Fitting a nanobody to an ATP-binding cassette domain

A surface that mixes exposed hydrophobic side chains with charged ones poses a double problem: a binder must cover the former without stranding the latter away from water. The site studied here, on an ATP-binding cassette domain-containing protein from Streptomyces, was such a surface, built from helices and loops. All structures and binding effects below were model predictions, and experiments might show otherwise.

Target sequence: FQAFNLLPTLTALENITLPMDIAGRKPDAEWLNRVVETVGLAGRLKHRPTELSGGQQQRVAVARALAARPEIIFGDEPTGNLDSR

Starting nanobody: QVQLVESGGGLVQAGGSLRLSCAVSGRTSGIKMIGWFRQAPGKEREFVAGIFWRDGTLYVADSAKGRFTISRDNAKNSVYLQMDSLKPEDTALYYCAALRRSDDSDDSDDDVELYWGQGTQVTVSS

Numbering runs sequentially along each chain, with no antibody scheme, and residues belong to the nanobody unless marked as the target's. At the start, CDR1 met the target helix bearing Thr38, CDR2 lay along the target segment around Ile73, and CDR3 reached the target's Val39 and Arg59. Each variant was compared with the parent sequence, meaning the best design up to that point.

1. The first variant combined Phe52 to Tyr, Arg54 to Tyr and Leu114 to Thr. In CDR2, Phe52 had rested against the target's Trp31, Arg34 and Thr38, while Arg54 had no lasting partner; in CDR3, Leu114 had covered the target's Gln58, Arg59 and Val62. The variant was predicted to weaken binding greatly and was dropped. No reliable complex emerged, though new hydroxyls at two nonpolar contacts may have been costly to bury.

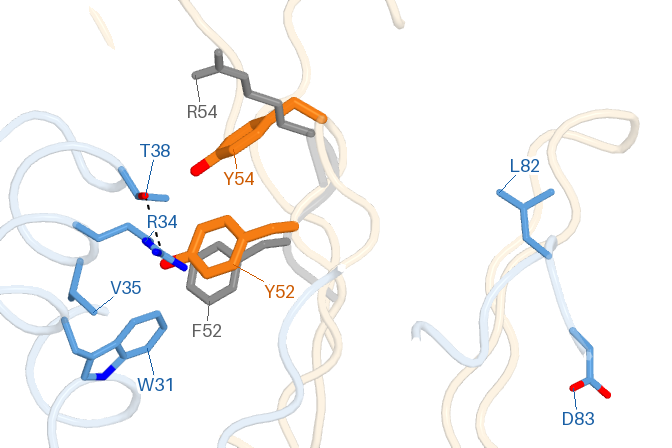
Phe52 to Tyr and Arg54 to Tyr near the target's Trp31, Arg34 and Thr38, with old side chains gray, new ones orange and target residues blue. These views use one predicted model apiece and draw its polar contacts as dashes; the discussion ignores those that don't recur across predictions.

2. Leu58 to Trp came with Val112 to Asp. Leu58 (CDR2) had formed a backbone hydrogen bond with the target's Ile73 and touched both it and Phe74. Val112 (CDR3) had contacted the target's Val39, Gly40 and Arg59. The pair underperformed badly in silico, and its placement was uncertain. A carboxylate beside the target's Val39 or an oversized ring could have been responsible.

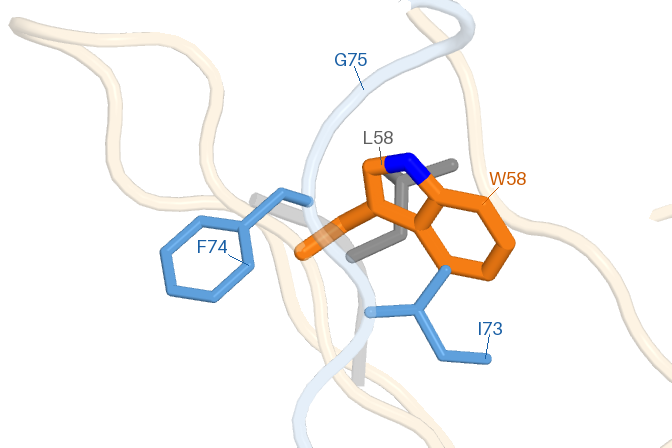
Leu58 to Trp beside the target's Ile73, Phe74 and Gly75.

3. Phe52 to Leu was paired with Arg54 to Lys, altering the ring against the target's Trp31, Arg34 and Thr38 and a residue that had been free. This was predicted to impair binding. Leu52 reached only the target's Arg34 and Lys54 found no partner, so the loss probably came from poorer coverage of the helix.

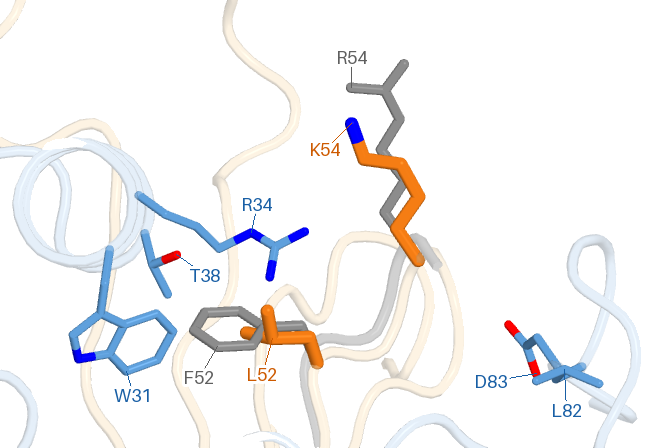
Phe52 to Leu and Arg54 to Lys near the target's Trp31, Arg34 and Thr38.

4. Met33 to Phe accompanied Val112 to Thr. Met33 (CDR1) had touched the target's Thr38 and Leu66, and Val112 its Val39, Gly40 and Arg59. The variant was predicted to strengthen binding and became the parent sequence. Phe33 kept the same partners, while Thr112 retained the target's Val39 and a backbone hydrogen bond to its Arg59. Trp116 gained a hydrogen bond to the target's Gln58, although Tyr59 and Asp109 lost hydrogen bonds. A rigid ring may have filled the hydrophobic patch better, but the swaps were not tested separately.

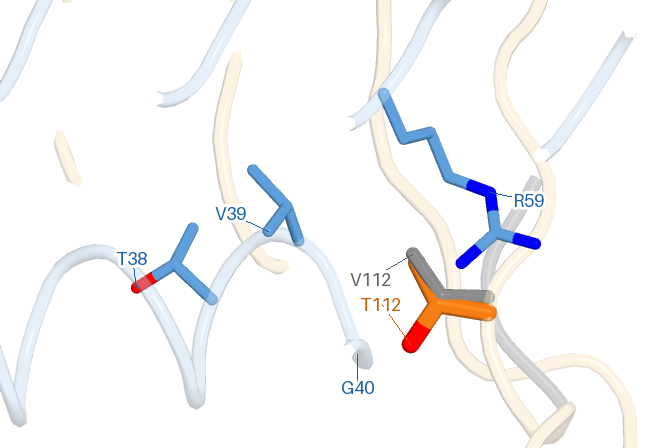
Val112 to Thr among the target's Thr38, Val39, Gly40 and Arg59.

5. Phe52 to Glu and Leu99 to Ser followed. Phe52 had sat against the target helix bearing Trp31, and Leu99 (CDR3) against the target's Thr38, Val39 and Arg59. Together they were predicted to be severely damaging, and no dependable complex was obtained. Making both hydrophobic contacts polar probably removed much of the incentive to associate.

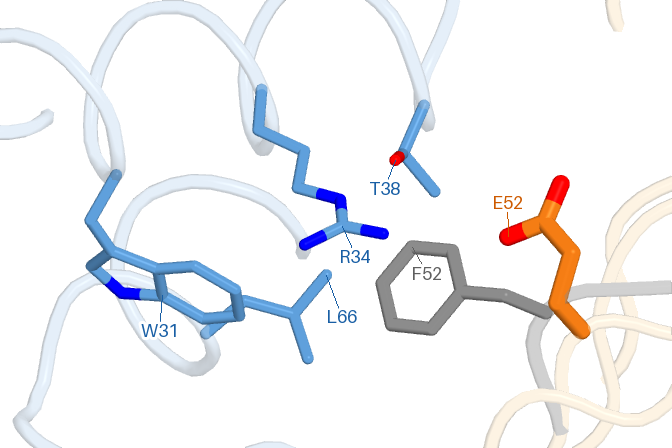
Phe52 to Glu near the target's Trp31, Arg34, Thr38 and Leu66.

6. Thr57 to Arg was joined by the reversal Thr112 to Val. Thr57 (CDR2) had only grazed the target's Arg34 and the segment around its Ile73; Thr112 had engaged its Val39 and Arg59. The variant underperformed in silico. Arg57 sat near the target's Arg34, suggesting repulsion, while Val112 touched the target's Val39 and Gly40 but lacked the hydrogen bond. Either change could have mattered.

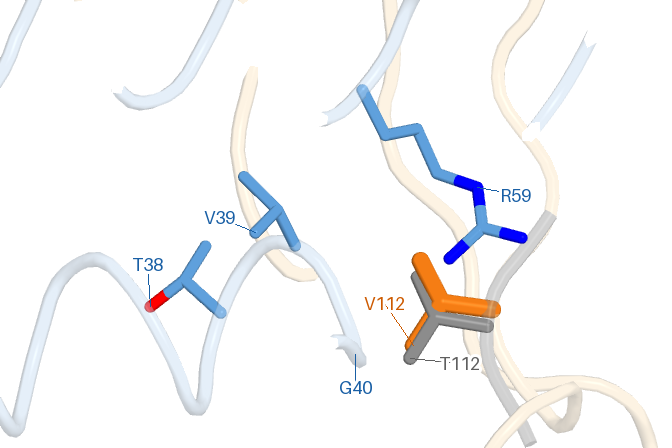
Thr112 to Val near the target's Val39, Gly40 and Arg59.

7. Trp53 to Glu and Leu58 to Phe were made together in CDR2. Trp53 had no persistent partner, whereas Leu58 had touched the target's Ile73 and Gly75. The swaps were predicted to improve binding and were carried forward. Phe58 preserved the backbone hydrogen bond to the target's Ile73, and Glu53 remained free. The nanobody repositioned, bringing Phe47 onto the target's Pro70 and restoring the Tyr59 hydrogen bond to its Arg34, while Phe33 lost its contacts. The gain may have reflected this overall seating.

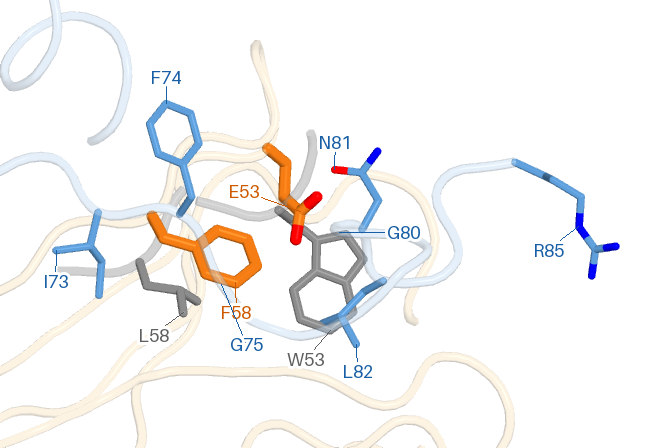
Leu58 to Phe and Trp53 to Glu, with the target's Ile73, Phe74, Gly75 and Arg85.

8. This variant carried Ile34 to Val, Gly56 to Thr and Phe58 to Val. Of the old residues, only Phe58 had consistently engaged the target, at its Ile73. Binding was predicted to weaken. Val34 stayed free, Thr56 brushed the target's Asp76, and Val58 made only glancing contact, without the backbone hydrogen bond. A short side chain branched next to the backbone may have held this segment poorly.

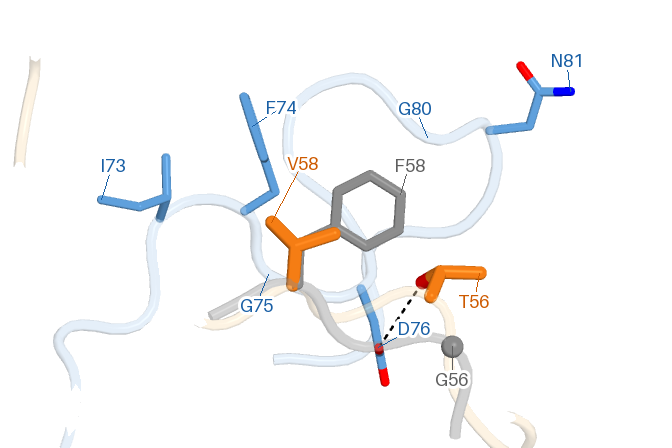
Phe58 to Val and Gly56 to Thr near the target's Ile73, Phe74 and Asp76.

9. Phe52 to Asn, Arg54 to Asp and Gly56 to Arg all fell in CDR2. Phe52 had held its usual helix contacts, Arg54 now formed a salt bridge with the target's Glu37, and Gly56 was free. The variant underperformed by a wide margin in silico. Asn52 and Asp54 both disengaged, and Arg56 merely skimmed the target's Gly75. Losing the ring and the ion pair together was the likely cause.

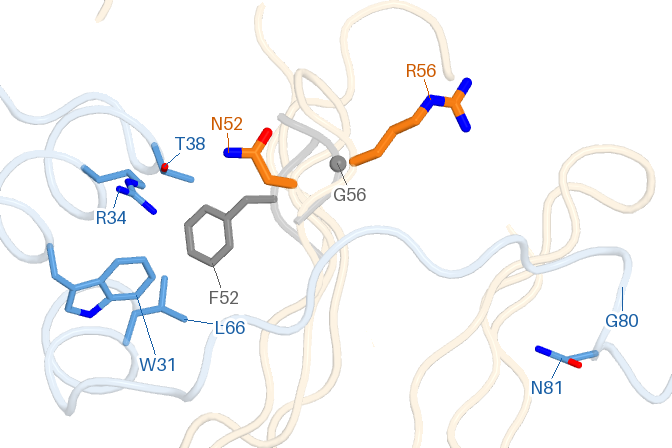
Phe52 to Asn and Gly56 to Arg, with the target's Trp31, Arg34, Thr38 and Asn81.

10. Glu53 to Pro, Tyr59 to Trp and Asp107 to Pro came next. Tyr59 (CDR2) had touched the target's Trp31, Pro70 and Ile72 and hydrogen-bonded to its Arg34; the other two had no regular partners. The combination was predicted to be advantageous and became the parent sequence. In a shifted arrangement, Trp59 spanned the target's Trp31, Pro70 and Ile73, Phe33 regained the target's Leu66, and Phe58 paired its backbone with the target's Phe74. Pro53 only brushed the target's Ser84, and Pro107 stayed free. The broader ring may have suited this nonpolar patch, or the prolines may have stiffened their loops.

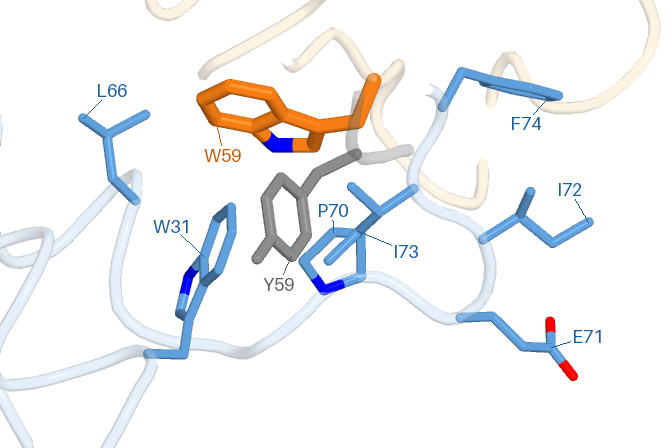
Tyr59 to Trp among the target's Trp31, Pro70, Ile72 and Ile73.

11. Thr57 to Ser, Trp59 to Tyr and Leu99 to Phe were combined. Thr57 had been marginal, Trp59 had spanned the target's Trp31, Pro70 and Ile73, and Leu99 had met its Val39 and Arg59. The variant was predicted to impair binding sharply. Ser57 touched the target's Phe74, Tyr59 regained its Arg34, and Phe99 additionally reached its Thr38 and Val62. However, the nanobody moved and Phe58 lost its backbone hydrogen bond, so the added contacts may have come at the expense of fit.

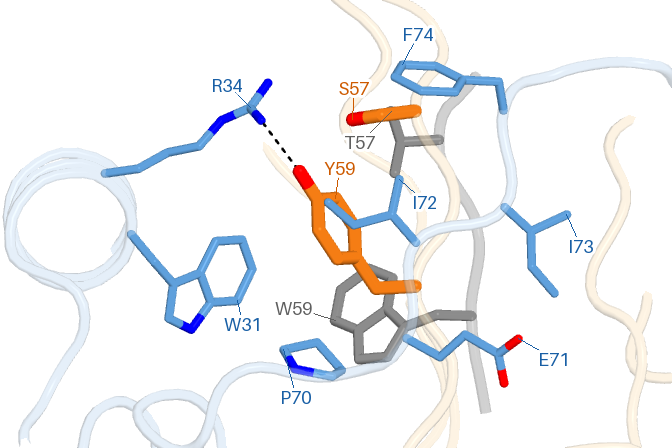
Trp59 to Tyr and Thr57 to Ser near the target's Trp31, Arg34, Pro70 and Ile73.

12. Lys32 to Tyr was tried with Leu114 to Tyr. Lys32 (CDR1) had hydrogen-bonded to the backbone of the target's Glu37 and Thr38, and Leu114 had covered its Gln58, Arg59 and Val62. The pair was predicted to be highly damaging, and the complex could not be modelled with confidence. Tyrosine probably could not replace lysine's amine at the helix end, and may also have been too bulky at position 114.

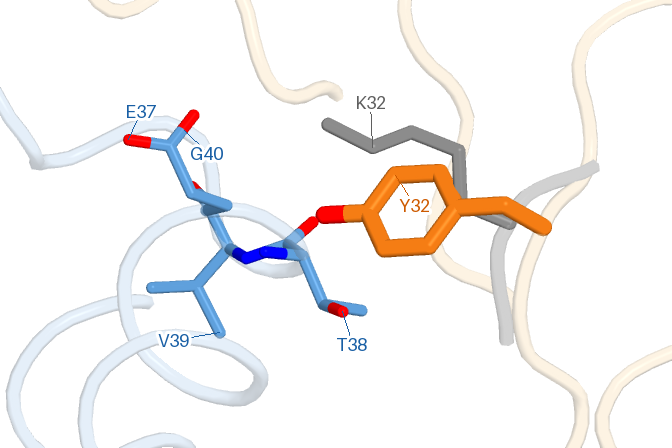
Lys32 to Tyr, laid onto the parent's pose, beside the target's Glu37, Thr38, Val39 and Gly40.

13. Arg54 to Leu accompanied Phe58 to Ile. Arg54 now lay near the target's Arg34 and made a backbone hydrogen bond with its Ser84, while Phe58 held its Phe74. Binding was predicted to weaken greatly. The nanobody shifted, Leu54 disengaged, and Ile58 made only light contacts with no backbone pairing. The resemblance to Val58 suggested that branching next to the backbone was unsuitable here.

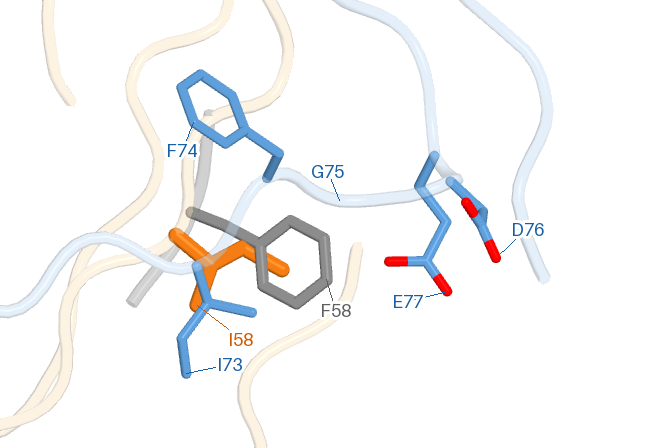
Phe58 to Ile along the target segment from Ile73 to Glu77.

14. Gly56 to Tyr and Thr57 to Trp enlarged two residues that had only skirted the target around its Phe74 and Gly75. They were predicted to be tolerated, with no clear gain, and the parent sequence stayed. Tyr56 met the target's Asp76 and Trp57 its Trp31 and Ile73, while Asp62 lost a hydrogen bond to the target's Glu71 backbone. This edge apparently had room for bulk without rewarding it.

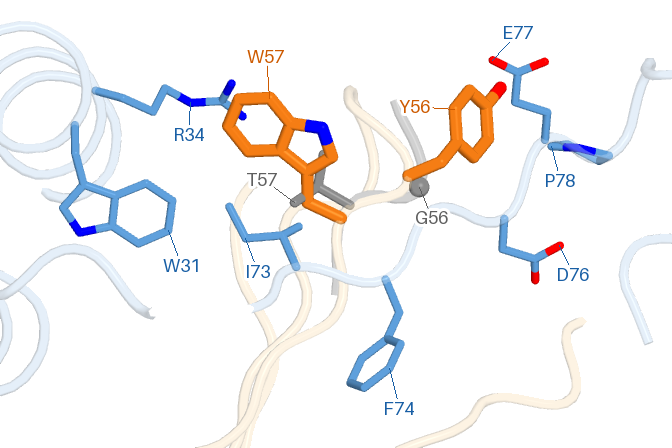
Gly56 to Tyr and Thr57 to Trp near the target's Trp31, Ile73 and Asp76.

15. Phe52 to Trp, Trp59 to Val and Leu114 to Phe resized two residues touching the target's Trp31 and one touching its Val62. In silico, the variant underperformed heavily. Trp52 hydrogen-bonded to the target's Thr38 but left its Arg34, Val59 lost its Ile73, and Phe114 lost its Gln58. The nanobody also moved, breaking the salt bridge from Glu44 to the target's Arg64. Shape probably mattered at these positions as well as hydrophobicity.

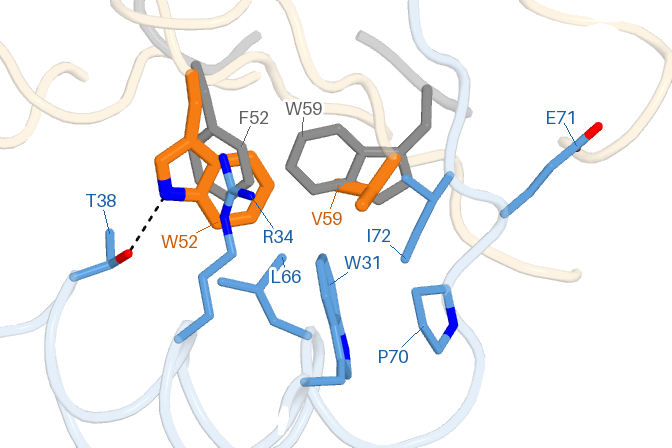
Trp59 to Val and Phe52 to Trp near the target's Trp31, Arg34, Thr38 and Pro70.

16. Thr57 to Ser and Trp59 to Tyr were tried with Leu99 intact, again replacing a marginal contact and the ring across the target's Trp31, Pro70 and Ile73. They were predicted to impair binding. Both new residues hydrogen-bonded to the target's Arg34, but the nanobody shifted and Phe58 lost its hold on the target's Phe74, apparently a poor trade. The loss was smaller than in variant 11, implicating Phe99 in the extra damage there.

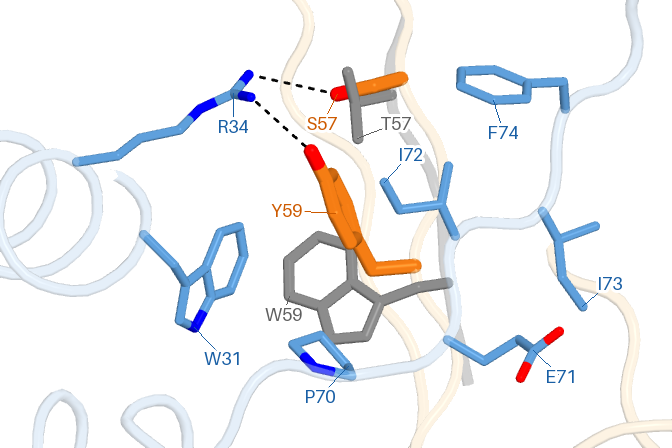
Trp59 to Tyr and Thr57 to Ser, with the target's Trp31, Arg34, Ile72 and Phe74.

17. Leu99 to Pro and Asp110 to Leu altered CDR3. Leu99 had touched the target's Val39 and Arg59, and Asp110 had formed salt bridges with its Arg44 and Arg59 and a hydrogen bond to its Gln56. The variant was predicted to weaken binding drastically and yielded no trustworthy complex. Leucine could not pair with those arginines, and proline may have distorted the loop.

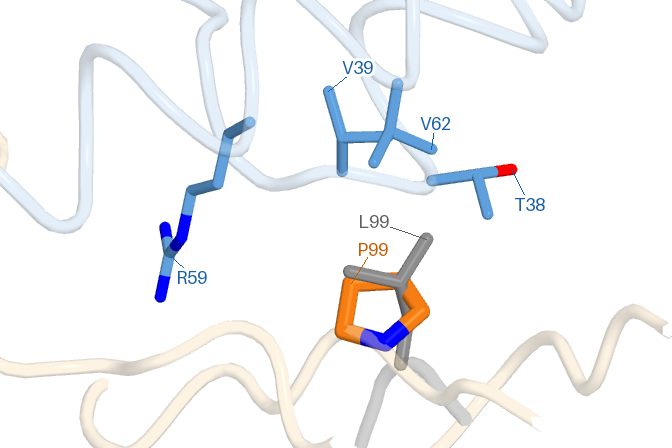
Leu99 to Pro near the target's Thr38, Val39, Arg59 and Val62.

18. Ile31 to Met was paired with Pro53 to Trp. Ile31 (CDR1) had been free, and Pro53 had just brushed the target's Ser84. The swaps were predicted to leave binding about unchanged and were not kept. Neither new side chain engaged the target consistently, which suggested that both positions were peripheral.

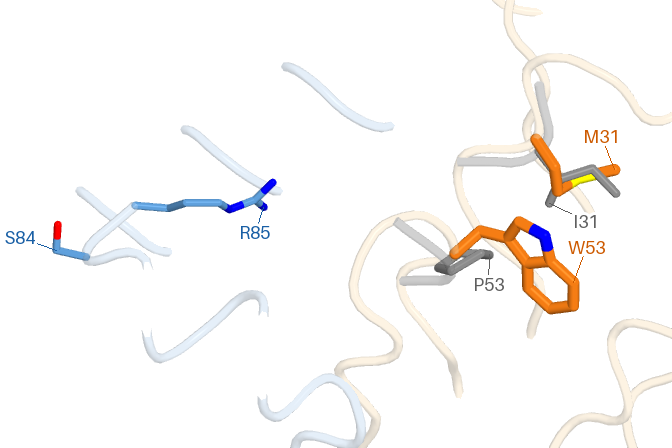
Pro53 to Trp and Ile31 to Met, with the target's Ser84 and Arg85.

The best design was variant 10, which differed from the start by Met33 to Phe, Trp53 to Pro, Leu58 to Phe, Tyr59 to Trp, Asp107 to Pro and Val112 to Thr. It far outperformed the starting nanobody in silico, with a confidently modelled interface.

Final nanobody: QVQLVESGGGLVQAGGSLRLSCAVSGRTSGIKFIGWFRQAPGKEREFVAGIFPRDGTFWVADSAKGRFTISRDNAKNSVYLQMDSLKPEDTALYYCAALRRSDDSDPSDDDTELYWGQGTQVTVSS

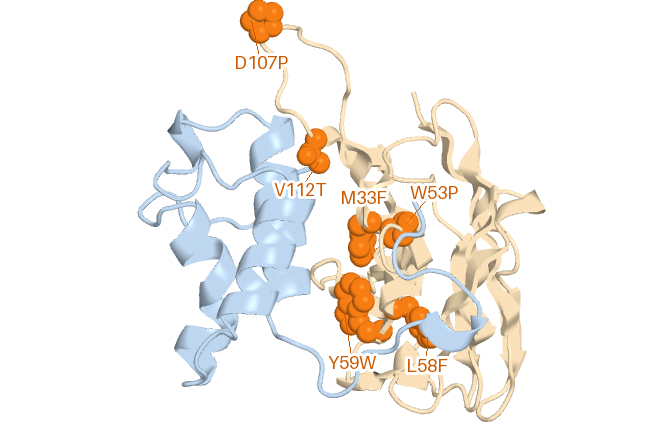
The whole final complex, with the target pale blue, the nanobody pale orange and side chains that differ from the start as orange spheres.

The predictions favored well-fitted hydrophobic side chains, although swaps made in groups left individual contributions uncertain. Phe52 and Trp59 covered the target's Trp31, Phe58 paired with the backbone at its Phe74, and Phe33 and the framework's Phe47 met its Leu66. Leucines at 99 and 114 suited the surface around the target's Val39, Arg59 and Val62, with Thr112 alongside. Among polar contacts, the favored design kept Lys32 at the helix end, Asp55 against the target's Arg34, Asp110 between its Arg44 and Arg59, and the framework's Glu44 and Lys65 opposite its Arg64 and Glu71.

The predictions disfavored every variant that replaced Phe52, Leu99 or Leu114, as well as those with valine, isoleucine or tryptophan at 58, arginine at 57, or no Lys32 or Asp110. Positions 31, 53, 56 and 57 accepted larger uncharged side chains without clear benefit, so the predictions favored preserving the fit of the central contacts over adding bulk at the rim.